# A nanobody against a SiaC family protein

This site, on a SiaC family regulatory phosphoprotein domain-containing protein from Bacteroidota, poses a problem of mixed chemistry. An acidic side chain lies among aromatic and aliphatic ones on the strands, and the adjoining loops combine greasy groups with charges and backbone polar atoms. A binder has to cover the nonpolar surface without leaving the polar groups short of partners.

Target sequence: MENLYIAPTIRTPEIIFDYAKGELELIGRSIPEHAMQYYTPLFNWIDEYLTKPKANTTLNVKMEYFNTSSSKCVLEIIKKLKKLTENNHQLIVNWYYEEDDIDIKRTGEDFQVLTDFSFQFHGIDDLF

Starting nanobody: EVQLVESGGGLVQAGGSLRLSCVASGISIKRIRMAWYRQPPGNERDWVATIASPRTNYADSVKGRFTVSRDNAKNTLYLQMNSLEPEDTATYYCWDIQNDIWGQGTLVTVSS

Predicted complex (target, then binder):
């Protein structure tokens, strides 16, 4: 299975999905004009990953900002990956936020409730 | 005021090499996320490489031929381009991703 790398743009995050390590990262800003279209390759990669997952999977969410449509797509990513826990595979969700950005932290807390899955929160002073 | 200034572009024969420089002023480039992009004539900007300590990522079309590096003492980002092909002809830009600042670009023309 090939890795997925998508370079950052002014409006879209850097995507680093590493199959061999079971490490998935989203980094930066997400304000695409068509969020579902942007995120579809990520959904497709994750759906394939779930057929042959690693024993341990880590999702790192390092978002500087995302609009409402992107946040729905990120929530869907987490819901898809939560299926790993139903089949004796481990999932860790690391939610990064800048210490003075209450909106990003609050979004992570809301997503934790909506997915019924505990995240690890990392407050960072100069994440970006 | 943050500014990025690219240089080192020019005309080169296929198979040749060039090194591009991107000199930053008004901010330290140490450990910040930066990228190289290129715009072929009449086309949109294409991603070339991203550097974010400790990792560097490259577009498939340039892997093994191009290398990004930075010199913190000179506050300069480099793009070493080897085995150049006519398809590498483009204006090359550096991008400070953190501050959303672009340079003015430097033209690279690769003749066959």
């Amino acid at each position: 299975m090939e890795n997925l790398y998508i370079a950052p743009t002014i409006r879209t995050p850097e995507i680093i999905f590493d199959y061999a390590k079971g490490e998935l990262e989203l980094i930066g800003r997400s304000i695409p004009e068509h969020a579902m279209q942007y995120y579809t390759p990520l959904f497709n990669w994750i759906d394939e990953y779930l057929t042959k997952p690693k024993a341990n999977t880590t999702l790192n969410v390092k978002m500087e900002y995302f609009n409402t449509s992107s946040s729905k797509c990120v929530l869907e990513i987490i819901k898809k990956l939560k299926k790993l826990t139903e089949n004796n595979h481990q999932l860790i969700v690391n939610w990064y936020y800048e210490e003075d950005d209450i909106d990003i932290k609050r979004t992570g807390e809301d997503f934790q409730v909506l997915t019924d899955f505990s995240f690890q929160f990392h407050g960072i002073d100069d994440l970006f | 005021e943050v500014q990025l200034v690219e240089s080192g572009g020019g005309l080169v024969q296929a198979g040749g090499s060039l090194r591009l420089s991107c000199v930053a002023s008004g901010i330290s480039i140490k450990r910040i996320r930066m990228a190289w992009y290129r715009q072929p004539p009449g086309n949109e900007r294409d991603w070339v490489a991203t550097i974010a300590s400790p990792r560097t990522n490259y577009a498939d079309s340039v892997k093994g031929r191009f290398t990004v590096s930075r010199d913190n003492a000179k506050n300069t980002l480099y793009l070493q381009m080897n085995s150049l092909e006519p398809e590498d002809t483009a204006t090359y830009y550096c991008w400070d991703i953190q501050n959303d600042i672009w340079g003015q670009g430097t033209l690279v023309t690769v003749s066959s």

Every structure and every effect on binding described here came from computational prediction, and none was measured. Numbering is sequential along each chain, without an antibody scheme.

At the start, the nanobody's R33 and R55 formed salt bridges to the target's E14, with R55 also reaching E25. Framework W47 lay against the target's Y5 and A7, Y37 hydrogen-bonded to the P8 backbone, and CDR3 covered P8, T9, I10 and F128.

Each mutant was compared with the reference, the best design up to that point. Substituted residues are always the nanobody's, and the partners named for them are the target's.

## 1. T50→N and N57→S

Both CDR2 residues met the ring-bearing Y5, T50 through a hydrogen bond and N57 by packing. Predicted affinity decreased, and the mutant had no reliable pose. Altering both may have weakened the hold on that tyrosine, and the starting design remained the reference.

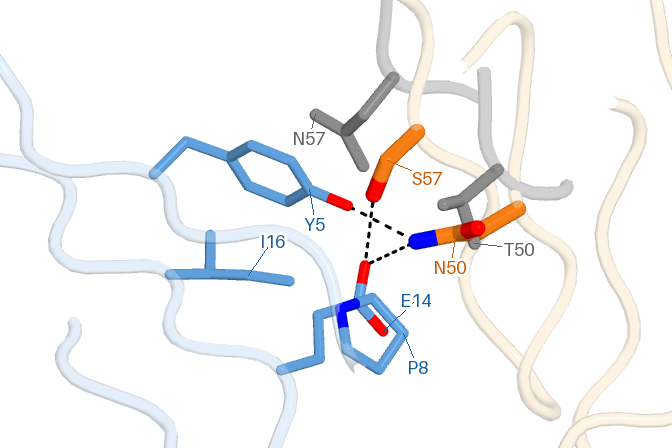
T50→N and N57→S near Y5, P8, E14 and I16, with old side chains gray, new ones orange and target residues blue. Each close-up shows one of several predicted models, with close polar atoms joined by dashes; the text counts only contacts that most of the models share.

## 2. N57→M and Q98→E

N57 lay against Y5, and Q98, in CDR3, against F128. Predicted affinity increased, making this mutant the reference. M57 and E98 kept the same partners. Methionine may offer the tyrosine ring a better nonpolar surface, but the gain cannot be assigned to either substitution.

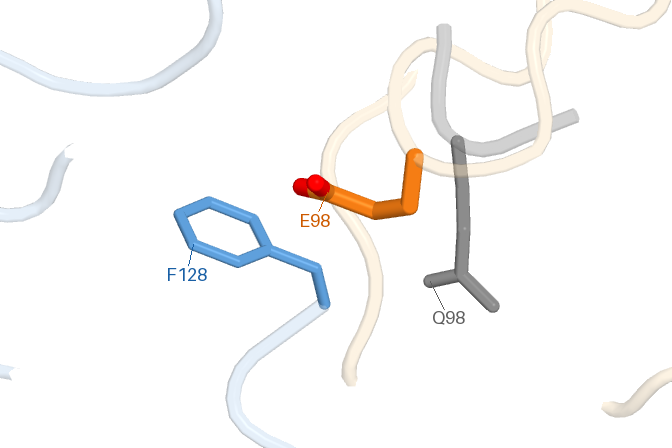
Q98→E beside the target's F128.

## 3. M57→Q and E98→Y

The same positions changed again, with M57 starting on Y5 and E98 on F128. The pair brought a large decrease in predicted affinity and left the binding mode uncertain. Either the more polar side chain at 57 or the bulky, uncharged one at 98 could have been responsible.

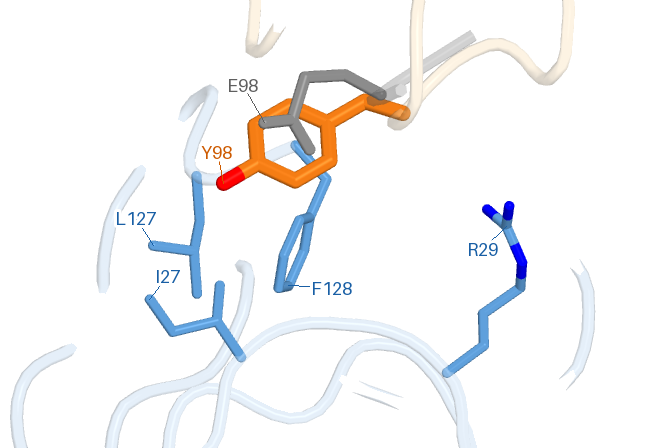
E98→Y, laid onto the reference pose, with I27, R29, L127 and F128.

## 4. I97→F and D100→G

In CDR3, I97 rested on P8 and D100 on I10. Predicted affinity decreased sharply, and the model could not place the nanobody with confidence. Phenylalanine may have crowded the proline, while glycine removed a side chain and could have loosened the loop.

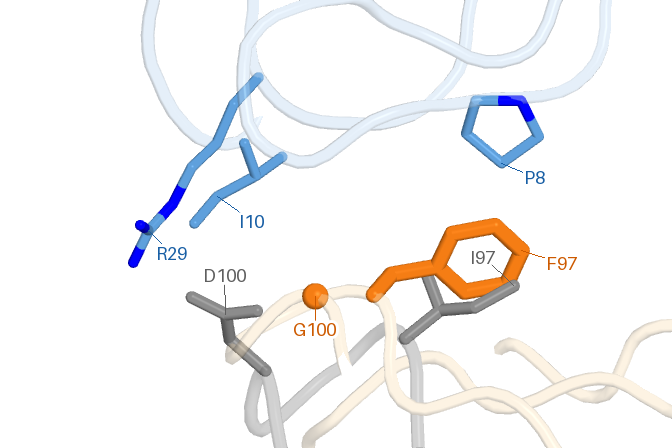
I97→F and D100→G near P8, I10 and R29.

## 5. R55→K

R55, in CDR2, paired with E14 and packed against I16. Although lysine kept the charge, predicted affinity decreased greatly and no dependable pose emerged. Charge alone was evidently insufficient. Arginine's longer reach and flat guanidinium, which can donate several hydrogen bonds to a carboxylate, probably mattered.

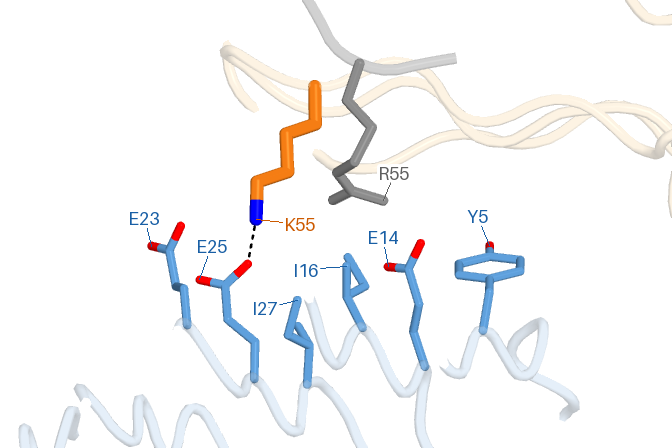
R55→K among Y5, E14, I16, E23, E25 and I27.

## 6. M57→F and D100→E

M57 touched Y5, and D100 touched I10. There was a steep decrease in predicted affinity, with no convincing complex. Both replacements are larger than the originals, so crowding at either position was possible, but this mutant could not distinguish them.

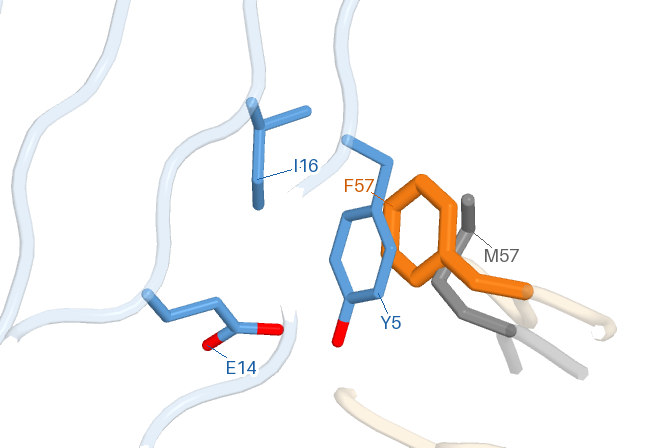
M57→F near Y5, E14 and I16.

## 7. M57→Y and I97→M

These substitutions replaced the side chains lying on Y5 and P8, respectively. Predicted affinity decreased markedly, and the pose was unresolved. Tyrosine may have been too large at 57, or flexible methionine a poor stand-in for branched isoleucine.

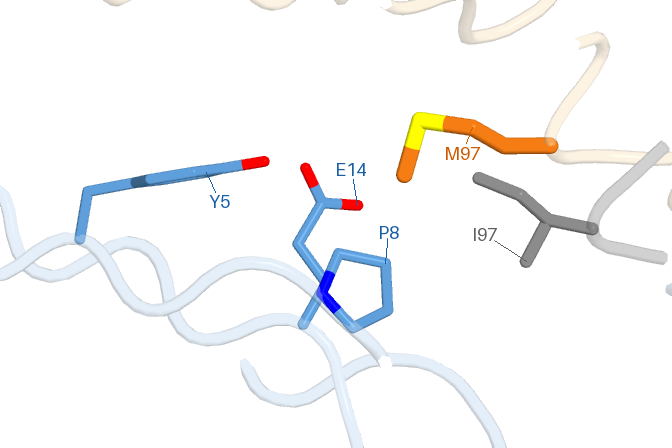
I97→M with the target's Y5, P8 and E14.

## 8. R33→K and I97→L

R33, in CDR1, bridged to E14 while lying on I27, and I97 contacted P8. Conservative as both substitutions were, they produced a large decrease in predicted affinity and no trustworthy pose. Lysine keeps the charge and leucine the volume, which suggests that shape mattered at one or both positions.

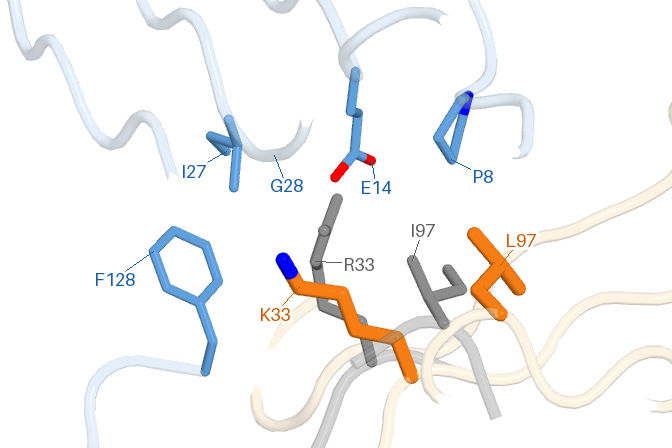
R33→K and I97→L near P8, E14, I27, G28 and F128.

## 9. W95→A and E98→V

W95, in CDR3, spread across P8, T9 and I10, while E98 met F128. Predicted affinity decreased heavily, and the nanobody had no well-defined position. Losing the broad indole surface is the obvious suspect, although valine at 98 may have contributed.

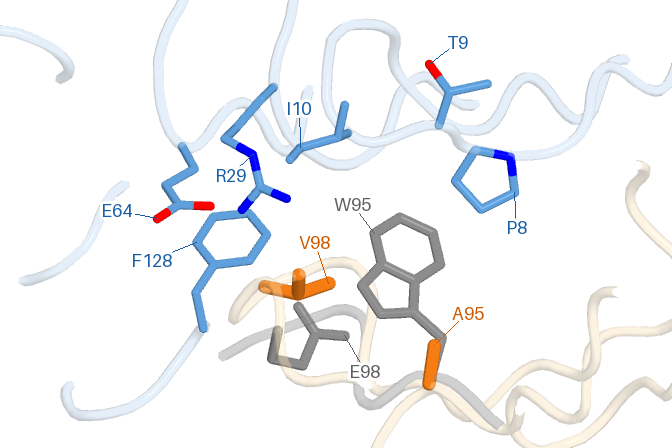
W95→A and E98→V, laid onto the reference pose, with P8, T9, I10, R29, E64 and F128.

## 10. M57→H

Here the methionine packed against Y5 was replaced on its own. The result was a large increase in predicted affinity, and the mutant became the reference. H57 still packed on Y5, so the contacts alone did not explain the size of the gain. A compact, flat imidazole may fit the tyrosine well while tolerating polar surroundings.

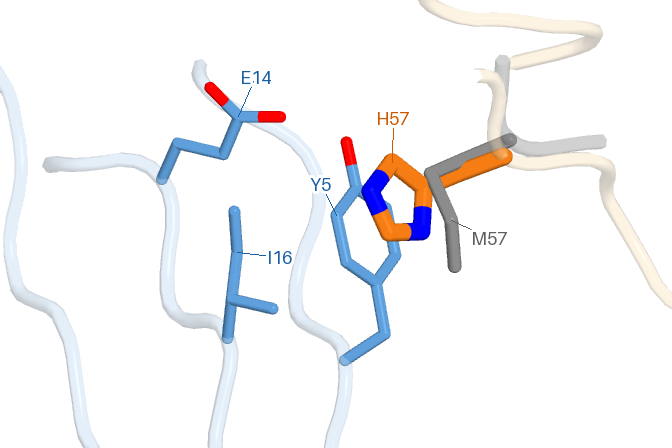
M57→H beside Y5, E14 and I16.

## 11. T50→R and H57→W

T50 hydrogen-bonded to Y5, and H57 lay against the same residue. Predicted affinity decreased greatly, with no credible docking arrangement. Two much larger side chains probably overfilled the space around the tyrosine.

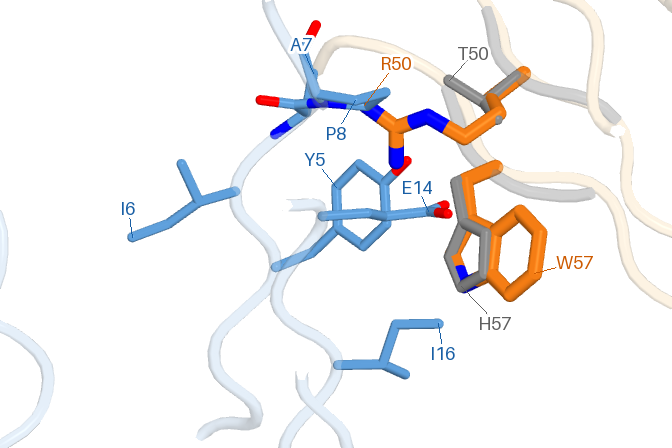
T50→R and H57→W, laid onto the reference pose, near Y5, I6, A7, P8, E14 and I16.

## 12. R55→H

R55 still joined a salt bridge to E14 with packing on I16. Exchanging it caused a sharp decrease in predicted affinity and left the pose in doubt. Histidine is shorter and mostly neutral, so it presumably could not reproduce arginine's interaction with the carboxylate.

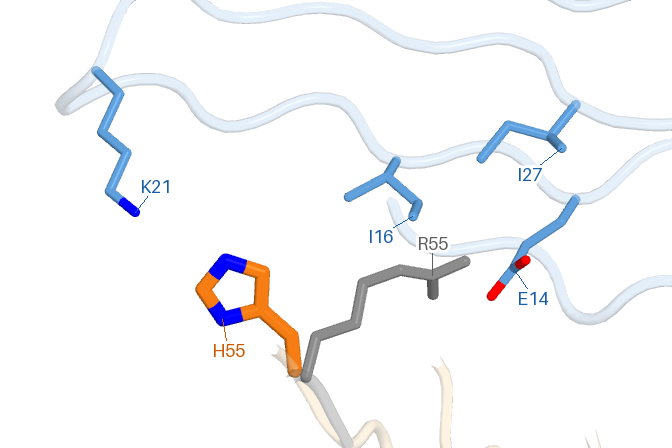
R55→H near E14, I16, K21 and I27.

## 13. R55→N and E98→D

R55 engaged E14 and I16, whereas E98 only grazed R29 and F128 in this reference. Predicted affinity showed a large decrease. N55 found no lasting partner, and D98 just brushed F128. The I97 backbone also lost a hydrogen bond to R29, and D100 left I10. Given the single substitutions at 55, losing the arginine was probably enough to account for the decrease.

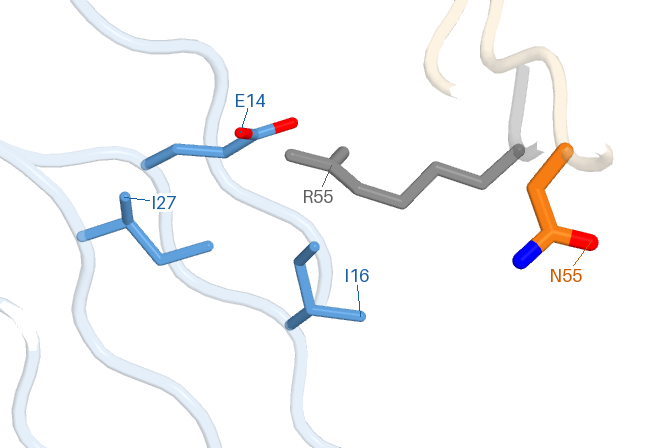
R55→N with E14, I16 and I27.

## 14. D100→E

D100 sat against I10, and this substitution lengthened it by one methylene at the same charge. Predicted affinity decreased steeply, and no reliable complex formed in the model. The modest packing contact hardly explains this, though aspartate may have helped shape CDR3. The same substitution could also account for mutant 6, leaving F57 unjudged.

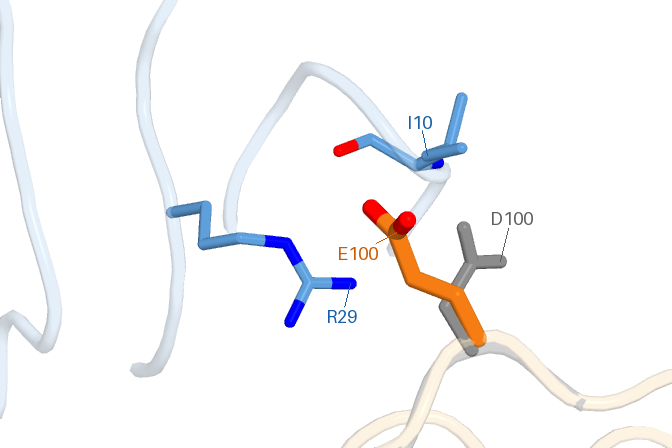
D100→E, laid onto the reference pose, beside I10 and R29.

## 15. R55→Q and D100→F

R55 contacted E14 and I16, and D100 contacted I10. With both charges removed, predicted affinity decreased greatly and the binding mode was indeterminate. Glutamine cannot form a salt bridge, and whatever phenylalanine might have offered I10 did not compensate.

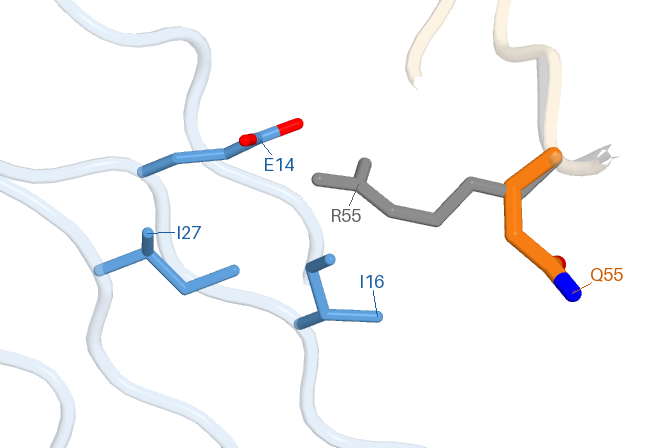
R55→Q, laid onto the reference pose, near E14, I16 and I27.

## 16. R33→Y and W95→Q

R33 met E14 and I27, while W95 covered the loop from P8 to I10. A large decrease in predicted affinity followed, without a settled pose. The mutant gave up both a positive charge and a broad nonpolar face, and either loss might have sufficed.

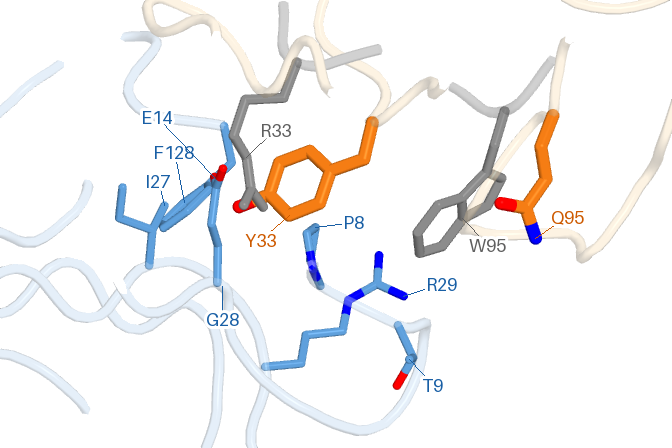
R33→Y and W95→Q among P8, T9, E14, I27, G28, R29 and F128.

## 17. T50→A and I97→V

T50 hydrogen-bonded to Y5, and I97 packed on P8 while its backbone bonded to R29. Predicted affinity decreased sharply, and the model gave no secure placement. Trimming both side chains may have left the interface underpacked.

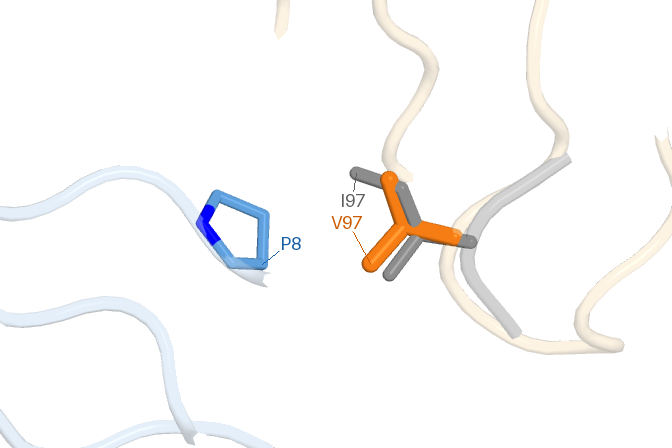
I97→V, laid onto the reference pose, next to P8.

## 18. I32→D and T50→V

I32, in CDR1, had no persistent target contact, and T50 made its hydrogen bond to Y5. Predicted affinity increased, and this mutant became the reference. V50 packed on P8, while D32 also stayed clear of the target. Elsewhere, E98 settled onto F128, and framework W102 took over from D100 on I10.

The hydrogen bond was therefore dispensable in this design. Valine keeps threonine's branched shape and may suit the nonpolar proline, but an indirect effect of D32 could not be excluded.

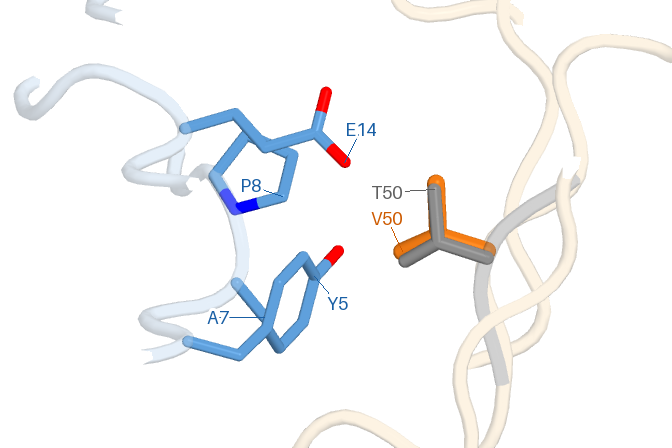
T50→V near Y5, A7, P8 and E14.

## 19. V50→T and R55→S

V50 lay on P8, and R55 held E14 and I16. Predicted affinity decreased by a wide margin. T50 recovered its hydrogen bond to Y5, but S55 made no stable contact and W102 came away from I10. Since earlier references had carried threonine at 50, the missing arginine was the likelier main cause.

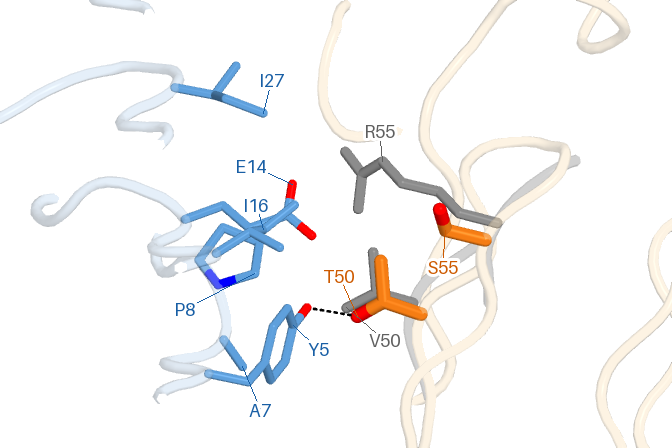
V50→T and R55→S with Y5, A7, P8, E14, I16 and I27.

## The best design

Mutant 18 was the best overall, carrying I32→D, T50→V, N57→H and Q98→E relative to the start. Its predicted affinity was much higher than the starting nanobody's, and its interface was modelled with confidence.

Final nanobody: EVQLVESGGGLVQAGGSLRLSCVASGISIKRDRMAWYRQPPGNERDWVAVIASPRTHYADSVKGRFTVSRDNAKNTLYLQMNSLEPEDTATYYCWDIENDIWGQGTLVTVSS

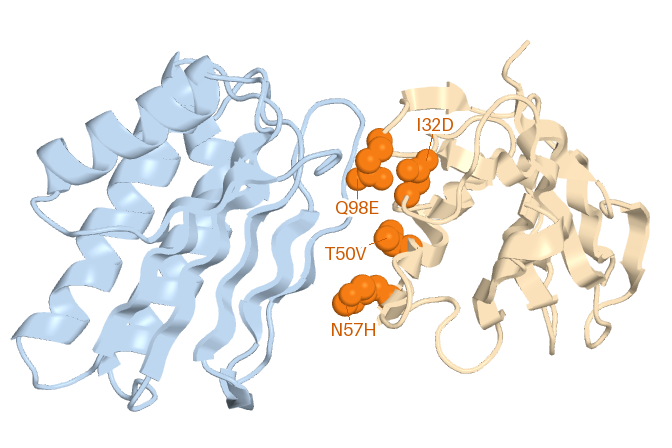
The whole final complex, with the target pale blue, the nanobody pale orange and side chains differing from the start as orange spheres.

## What this target wants

The predictions favored arginines at nanobody positions 33 and 55, pairing with the target's E14 while packing on I27 and I16, respectively. The evidence was firmest at 55, where even lysine was a poor substitute. Against the target's Y5 they favored histidine at 57, the only gain traced to a single substitution, alongside the untested framework W47.

The target's loop from P8 to I10 was best served by nonpolar side chains at nanobody positions V50, W95, I97 and W102, with Y37 bonding to its backbone. The nanobody's E98 lay on the target's F128, and its I97 backbone bonded to R29. Positions 32, 33, 50, 95, 97 and 98 were only changed in pairs, so those preferences are less certain.

The predictions argued against replacing either arginine, shrinking W95, reshaping I97, lengthening D100 or adding bulk at 50 and 57 together. Similar charge or size was no guarantee of a tolerated substitution at this site.